Designing a minibinder against ribosomal RNA methyltransferase H

The site posed a problem of mixed chemistry: exposed methionines, leucines, prolines and a tryptophan lay alongside arginines, a glutamate and several tyrosines. A binder had to cover the nonpolar surface while accommodating polar groups that are costly to take out of water. The target was ribosomal RNA large subunit methyltransferase H from an unclassified Anderseniella, possibly a single domain of it, and the binder was a helical protein of 64 residues.

Target sequence: MKLTIAAIGRMKAGPMAELVDTYAQRTRQVGRQAGISALNVVDFAESRKTSASARAAEEAALLIDAAPSGAVLIVLDERGKSFNTAEFAGIIKKELESGTQDLVFAVGGPDGHAPEIRKNARYMVSFGHMTWPHMLARVLLAEQIYRVVTILVNHPYHRD

Starting binder: MSSEERKERYRRFRDRFSPEQQEMLDRLYDHTKDYYMYEEGLSEEEAEEAVLELLLAIEEQLRQ

The predicted pose of the binder on its target:
């Protein structure tokens, strides 16, 4: 199964980009044992439309188009279900067992998600209140994915 | 900046978030510290300093 983080906002070089890359590389390395063949991180520029709803709609189209045919879409949204790490690992394990080829995590921009992307989501997940700066949300997601993969392979990194 | 000054600045940053968000930041801190210890071979003290510096650099990047 290939994992993809599809996110709105170009992440500048710096500590957040380095941390995302670190966890993405480690996920690729550890994930082979669990049947996870890749973790890709793709970003898109924020929309330049003049209204928040128009920006969110343009961004939703980019995120939906990042998902290959037959991909399972997981949307990060404040309206989503708040999962502990074990419950989040349960989602990933279920998709592995179901033979899902592509699992895509959609991270919105500052304007949040348009309704169109919610209609495409298999899962809606929350990091509590979605008041995180959207770049920090991507860092937290990358770490959570790595942690889930370490649980699936019983790696020492996971100690909860 | 001294270790205690870094800890104090990080506490002020962390305190801006909700209790749920603080738990997520604490997990990021602990897990990134463990990454430095087990994957980079740092001592616990070295890993704590490295994580704290990294999280404060993130806080500064978010201000920009």
């Amino acid at each position: 199964m290939k994992l993809t983080i599809a996110a709105i906002g170009r992440m500048k070089a710096g500590p957040m980009a380095e941390l995302v890359d670190t966890y993405a590389q480690r996920t690729r390395q550890v994930g082979r044992q669990a049947g996870i063949s890749a973790l890709n991180v793709v970003d898109f520029a924020e929309s330049r439309k003049t209204s928040a709803s128009a920006r969110a709609a343009e961004e939703a189209a980019l995120l939906i188009d990042a998902a290959p045919s037959g991909a399972v879409l997981i949307v990060l949204d404040e309206r989503g279900k708040s999962f502990n790490t074990a419950e989040f690992a349960g989602i990933i394990k279920k998709e592995l067992e179901s033979g899902t080829q592509d699992l895509v995590f959609a991270v919105g921009g500052p304007d949040g998600h348009a309704p169109e992307i919610r209609k495409n989501a298999r899962y809606m997940v929350s990091f509590g209140h979605m008041t995180w700066p959207h770049m920090l949300a991507r860092v937290l997601l990358a770490e959570q994915i790595y942690r889930v993969v370490t649980i699936l392979v019983n790696h020492p990194y996971h100690r909860d | 900046m001294s270790s205690e000054e870094r800890k104090e600045r990080y506490r002020r940053f962390r305190d801006r978030f909700s209790p749920e968000q603080q738990e997520m930041l604490d997990r990021l801190y602990d897990h990134t510290k463990d990454y430095y210890m087990y994957e980079e071979g740092l001592s616990e003290e070295e890993a704590e300093e490295a994580v704290l510096e990294l999280l404060l650099a993130i806080e500064e990047q978010l201000r920009q």

All structures were models, and every gain, loss or preservation of binding was computed rather than measured. Each trial made replacements in the template, the best binder up to that point, and was compared with it.

1. H31→G was predicted to be advantageous and gave a new template. The histidine, in the binder's second helix, had hydrogen-bonded to target E143 and R147 and rested against target Y157. Glycine made only glancing contacts, but the backbone of binder R27 gained a hydrogen bond to target R147. Removing the ring may have let the helix settle better in a crowded polar region.

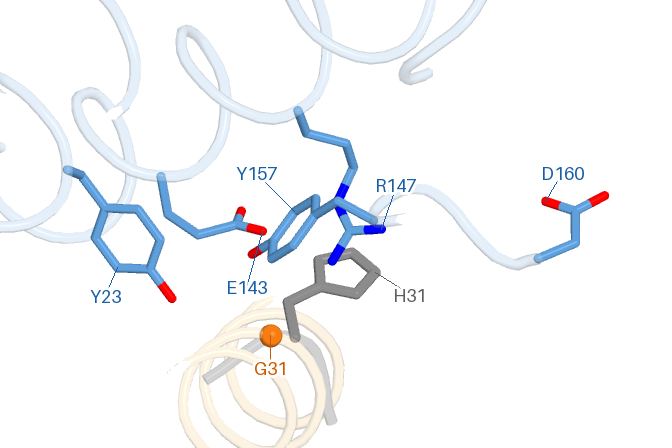
H31→G near target Y23, E143, R147 and Y157, with the old side chain gray, the new residue orange and target residues blue. Throughout, dashed lines are the polar contacts of just the one model drawn; the text counts only contacts that most of the models share.

2. With D34→S the modelled interface improved, and serine was carried forward. The aspartate, further along the same helix, had formed a salt bridge with target R159, whereas serine only brushed target Y157. The contacts did not explain the gain, although an exposed ion pair often contributes little because water competes for both partners.

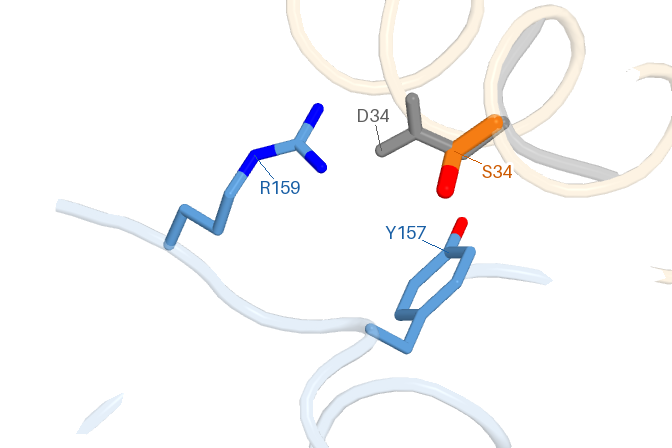
D34→S beside target Y157 and R159.

3. Y29→F + E39→D outperformed the template in silico and replaced it. Neither aromatic residue at binder position 29 had a steady target contact. The shorter acid at 39 kept the salt bridge to target R26 but no longer packed against it. In the third helix, binder Q61 gained a hydrogen bond to the backbone of target A13 and contact with target M135. Neither replacement could be credited separately.

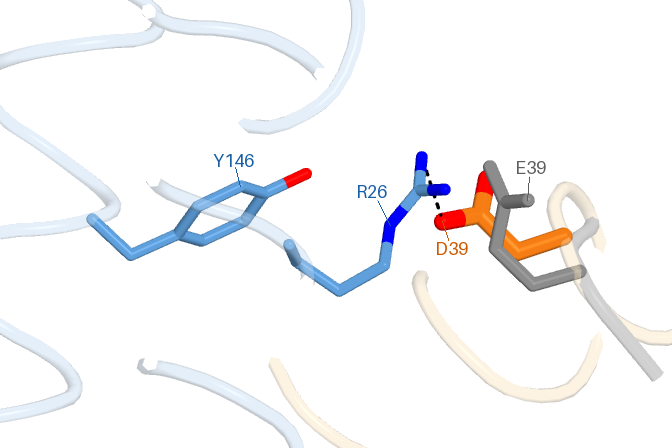
E39→D with target R26 and Y146.

4. E20→V + Q21→L was predicted to be severely damaging and was rejected. Binder position 20 only skirted the loop around target G128, before and after. Leucine at 21 still lay against target W132 but could not reproduce the glutamine's hydrogen bond to the backbone of target T131. Binder M24 and L25 also lost their packing on that tryptophan. Either replacement might have disturbed this nonpolar cluster.

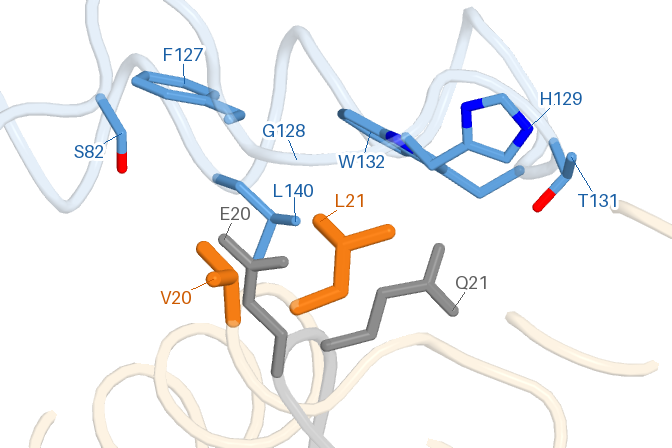
E20→V + Q21→L near target F127, G128, T131 and W132.

5. The modelled interface deteriorated with E20→V + D39→A, so the template stood. Valine again made little contact, and alanine gave up the salt bridge to target R26. Losing that charge partner was a plausible cost, but the valine, shared with the previous trial, could also have been responsible.

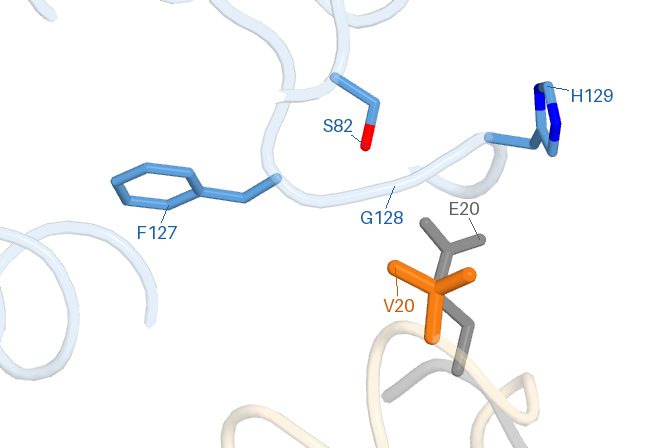
E20→V near target S82, F127, G128 and H129.

6. L28→Y + G31→R underperformed badly in silico and was discarded. No reliable bound arrangement emerged. In the template, binder L28 had fitted against target V139, L140 and E143, while binder G31 lay close to target R147. Two larger side chains on the same helical face may have overcrowded the site, and the arginine may also have met charge repulsion.

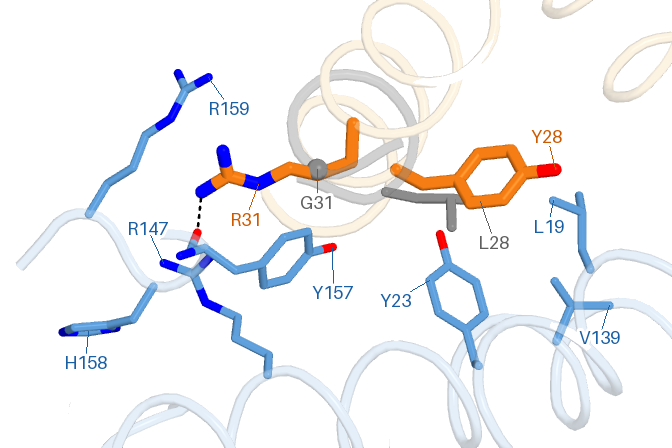
L28→Y + G31→R with target L19, Y23, V139, R147 and Y157.

7. A57→M was predicted to be tolerated, with no advantage, so alanine stayed. Both residues packed against target P15 from the binder's third helix. The longer side chain found no additional partner, suggesting that this position had room to spare but little more surface to cover.

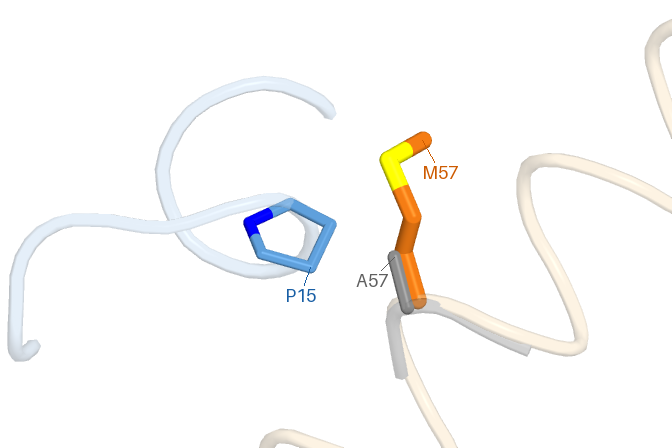
A57→M against target P15.

8. Under G31→D + L54→Q the modelled interface deteriorated sharply, and neither was kept. The aspartate formed a salt bridge with target R147 and a hydrogen bond to target Y157, but also approached the like charge of target E143. The backbone of binder R27 lost its bond to target R147. At binder position 54, glutamine put a polar group against the nonpolar target P15 and L19. The two effects could not be separated, but the new polar bonds evidently did not compensate.

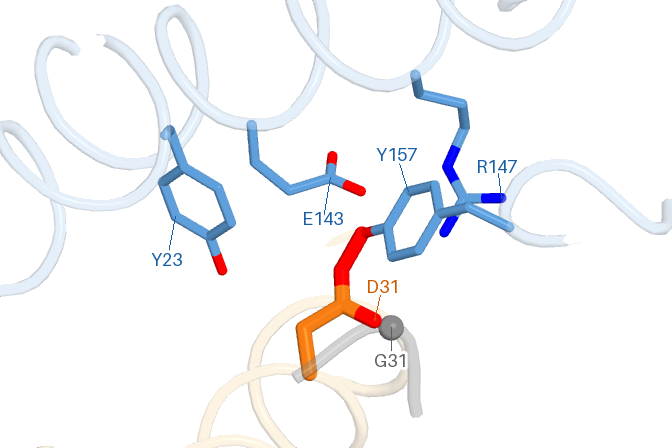
G31→D among target Y23, E143, R147 and Y157.

9. L62→A alone was predicted to be highly damaging, and leucine was retained. Near the end of the third helix, it had spanned target M16 and P133, whereas alanine reached only the proline. Binder I58 and Q61 also lost contact with target P15. The leucine's nonpolar bulk probably helped seat this whole end of the helix.

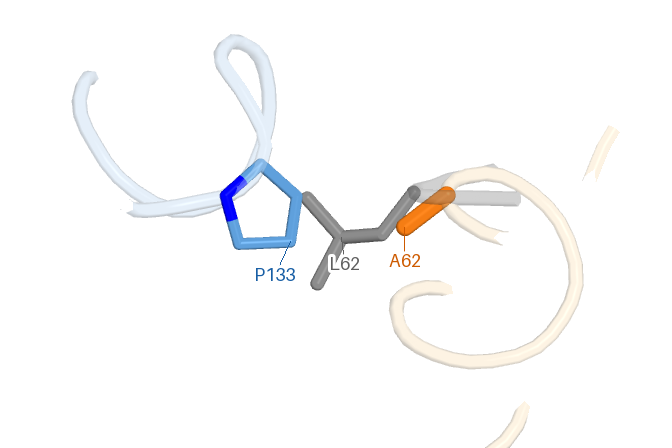
L62→A beside target P133, with the old binder superimposed on the new pose.

10. L54→K performed about as well as the template in silico and was not adopted. Lysine preserved the leucine's contact with target L19, added target P15 and formed a salt bridge with target E18. Its hydrocarbon stem apparently stood in for leucine. Binder Q61, however, lost its contacts with target A13 and M135, which may have offset any gain.

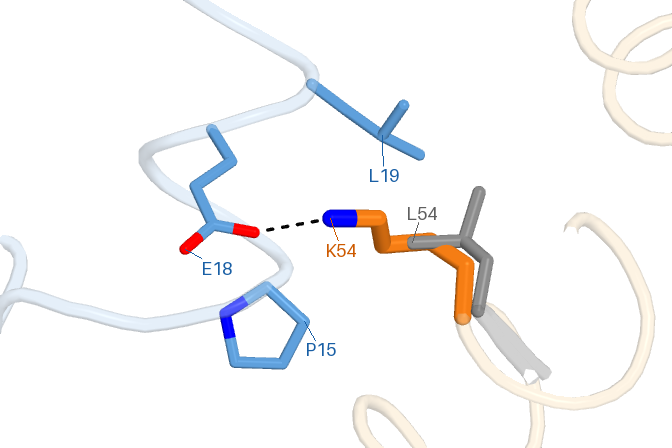
L54→K with target P15, E18 and L19.

11. E20→T underperformed in silico, leaving the template unchanged. The glutamate had grazed target S82 and the stretch from F127 to H129, while threonine grazed only target G128. Such faint contacts explained little. Threonine and valine both branch at the β-carbon and suit helices less well than glutamate, which could account for the losses with either at this position.

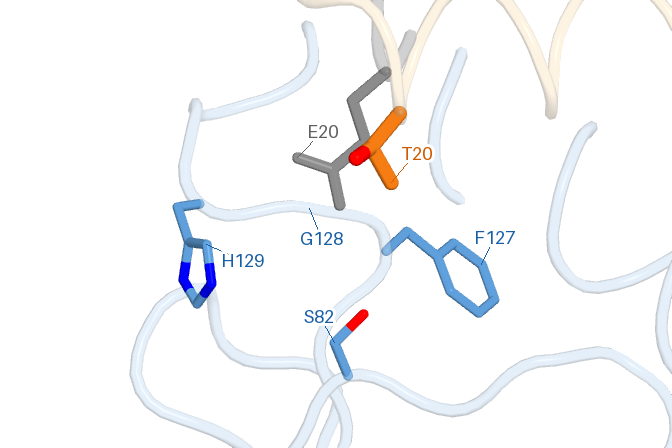
E20→T near target S82, F127, G128 and H129.

12. The modelled interface improved with M24→T + T32→V, which became the template. Threonine at 24 kept the methionine's contacts with target W132 and L140 but relinquished target F127. Valine at 32 exchanged hydrogen bonds to target Y23 for packing on target L19, and binder S34 settled against target Y157. A closer nonpolar fit along the second helix was a possible cause, though neither replacement was tested alone.

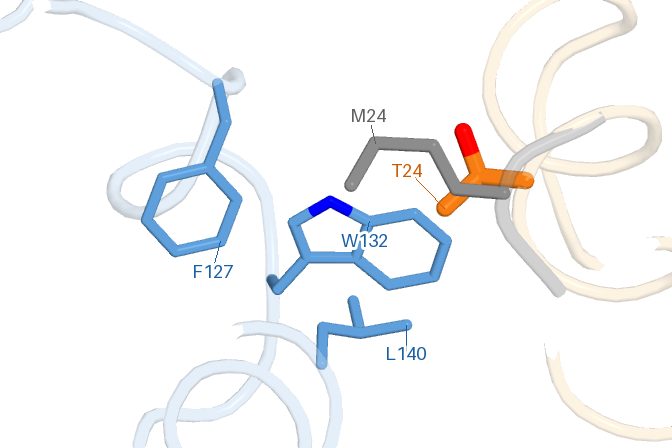
M24→T with target F127, W132 and L140.

13. D15→E + R27→D was predicted to be damaging and was set aside. Binder position 15, in the first helix, had no steady target contact with either acid. Aspartate at 27 kept the backbone hydrogen bond to target R147 and removed a close pairing of positive charges, but lost the arginine's packing against that residue.

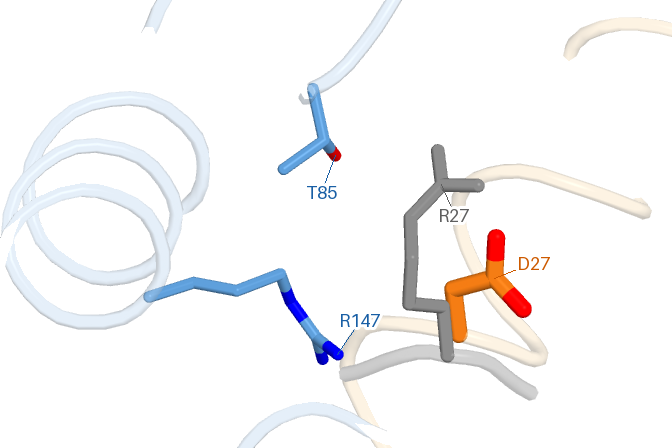
R27→D near target T85 and R147.

14. R27→D by itself underperformed greatly in silico, so arginine remained. The backbone bond again survived, but no salt bridge to target R147 formed. As in the previous trial, binder S34, D39 and I58 lost packing on target Y157, R26 and P15, respectively. The arginine's packing apparently outweighed its unfavorable charge. The contacts did not show why the loss had been smaller alongside D15→E.

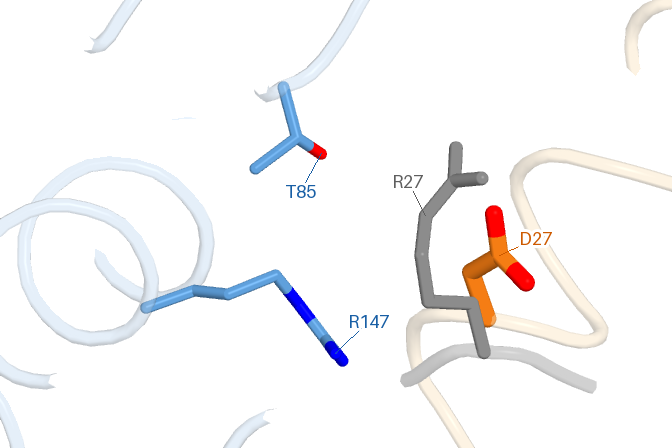
R27→D as a single replacement, with target T85 and R147.

15. Y36→F + L54→V made the modelled interface deteriorate markedly and was rejected. Binder position 36 had no lasting target contact with either ring. Valine at 54 scarcely reached target L19, and binder I58 and Q61 lost their packing on target P15. Insufficient reach would fit the earlier tolerance of the longer lysine, but the missing tyrosine hydroxyl might also have mattered within the binder.

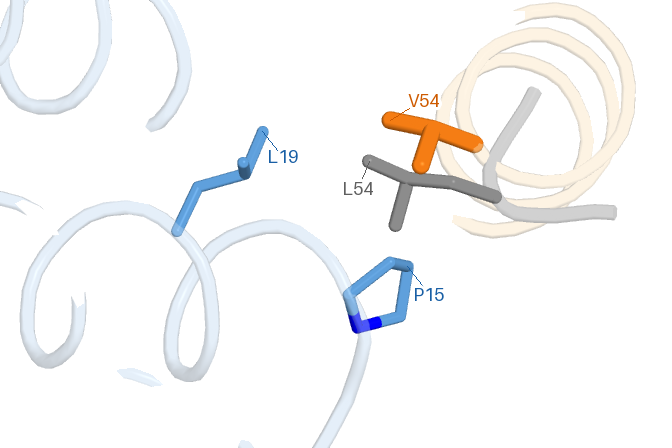
L54→V near target P15 and L19.

16. Q21→L + Y35→G was predicted to be tolerated, and the template was kept. Leucine stayed against target W132 but lost the hydrogen bonds to target T131, while glycine gave up the tyrosine's packing on target T22 and R26. In possible compensation, binder G31 gained a backbone hydrogen bond to target Y157, and binder E40 a salt bridge to target R26. Leucine at 21 was therefore acceptable in at least this setting.

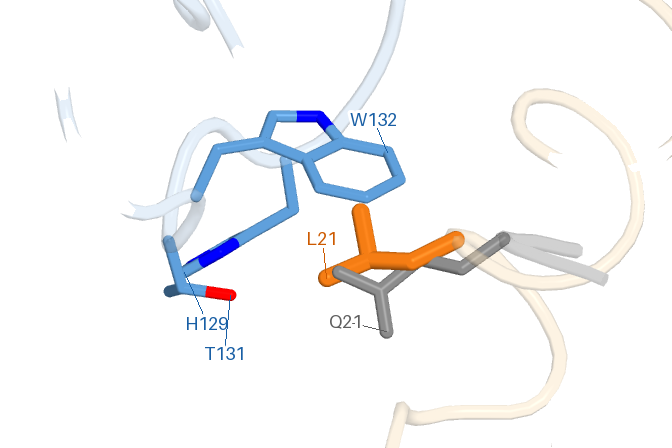
Q21→L with target H129, T131 and W132.

17. D26→S underperformed in silico and was not carried forward. Neither residue at this second-helix position had a steady target contact, yet binder S34 and D39 lost packing on target Y157 and R26. Any effect was presumably indirect, perhaps through the binder's own stability or charge.

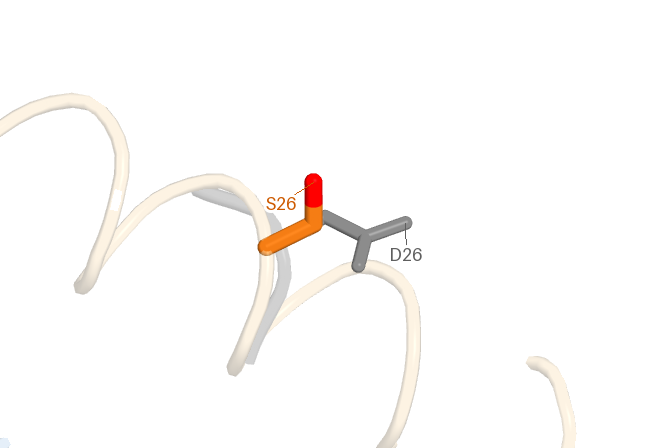
D26→S, with no target residue close enough to be drawn.

18. The modelled interface was essentially unchanged by S3→A + K7→R, and the template stood. Both positions lay in the first helix without steady target contacts, and these conservative replacements created none.

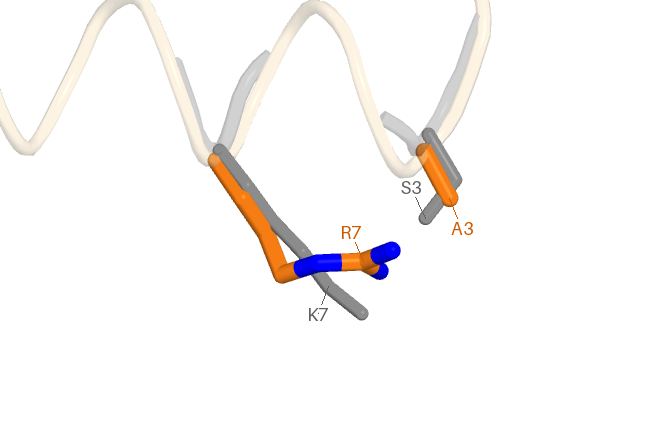
S3→A + K7→R, with no target residue close enough to be drawn.

19. R27→W + Q61→A was predicted to be strongly damaging and was discarded. Tryptophan, like aspartate before it, kept the backbone bond to target R147 without packing against it. Binder Q61 had hydrogen-bonded to the backbone of target A13 and M16 and packed on target G14, P15, M16 and M135; alanine merely brushed the methionine at 16. Either loss could have been costly.

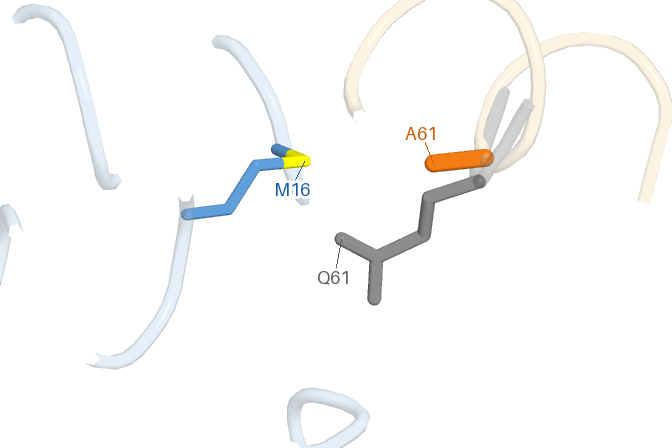
Q61→A beside target M16, with the old binder superimposed on the new pose.

The best design overall came from trial 12 and carried M24→T + Y29→F + H31→G + T32→V + D34→S + E39→D. It greatly outperformed the starting binder in silico, and its interface was predicted with confidence.

Final binder: MSSEERKERYRRFRDRFSPEQQETLDRLFDGVKSYYMYDEGLSEEEAEEAVLELLLAIEEQLRQ

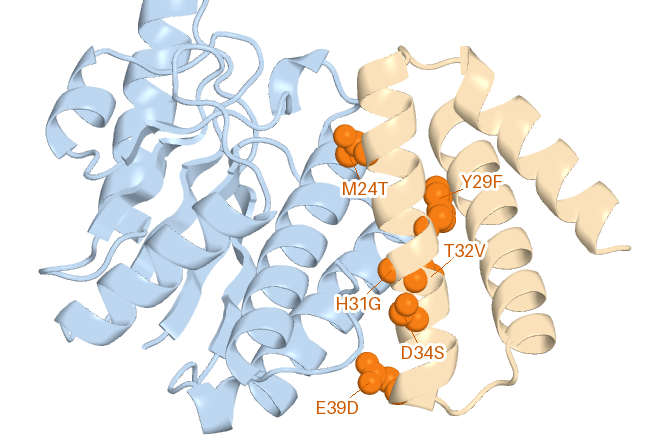
The final complex, with the target pale blue, the binder pale orange and the side chains that differ from the start as orange spheres.

Taken together, the predictions favored nonpolar coverage edged with well-placed polar groups. Binder F17, Q21, T24 and L25 surrounded target W132, binder L28 covered target V139 and L140, and binder V32 met target L19. In the third helix, binder I58 and L62 covered target P15, M16 and P133, with leucine much preferred to alanine at 62. Binder position 54 accepted leucine or lysine against target L19, and 57 gained nothing from extra size.

Among the polar contacts, the predictions favored glycine at binder position 31, serine over aspartate at 34, and arginine at 27 packed against target R147 despite their like charges. The best model also placed binder D39 against target R26, Y146 and H155, and binder Q61 against the target backbone at A13 and M16, although neither position was tested alone. The predictions argued against shortening binder residue 62, putting aspartate at 27 or serine at 26, and β-branching at 20. Less certainly, they disfavored added bulk at 28 and 31, charge at 31, and short side chains at 54 and 61. A new salt bridge was not in itself enough to improve predicted binding.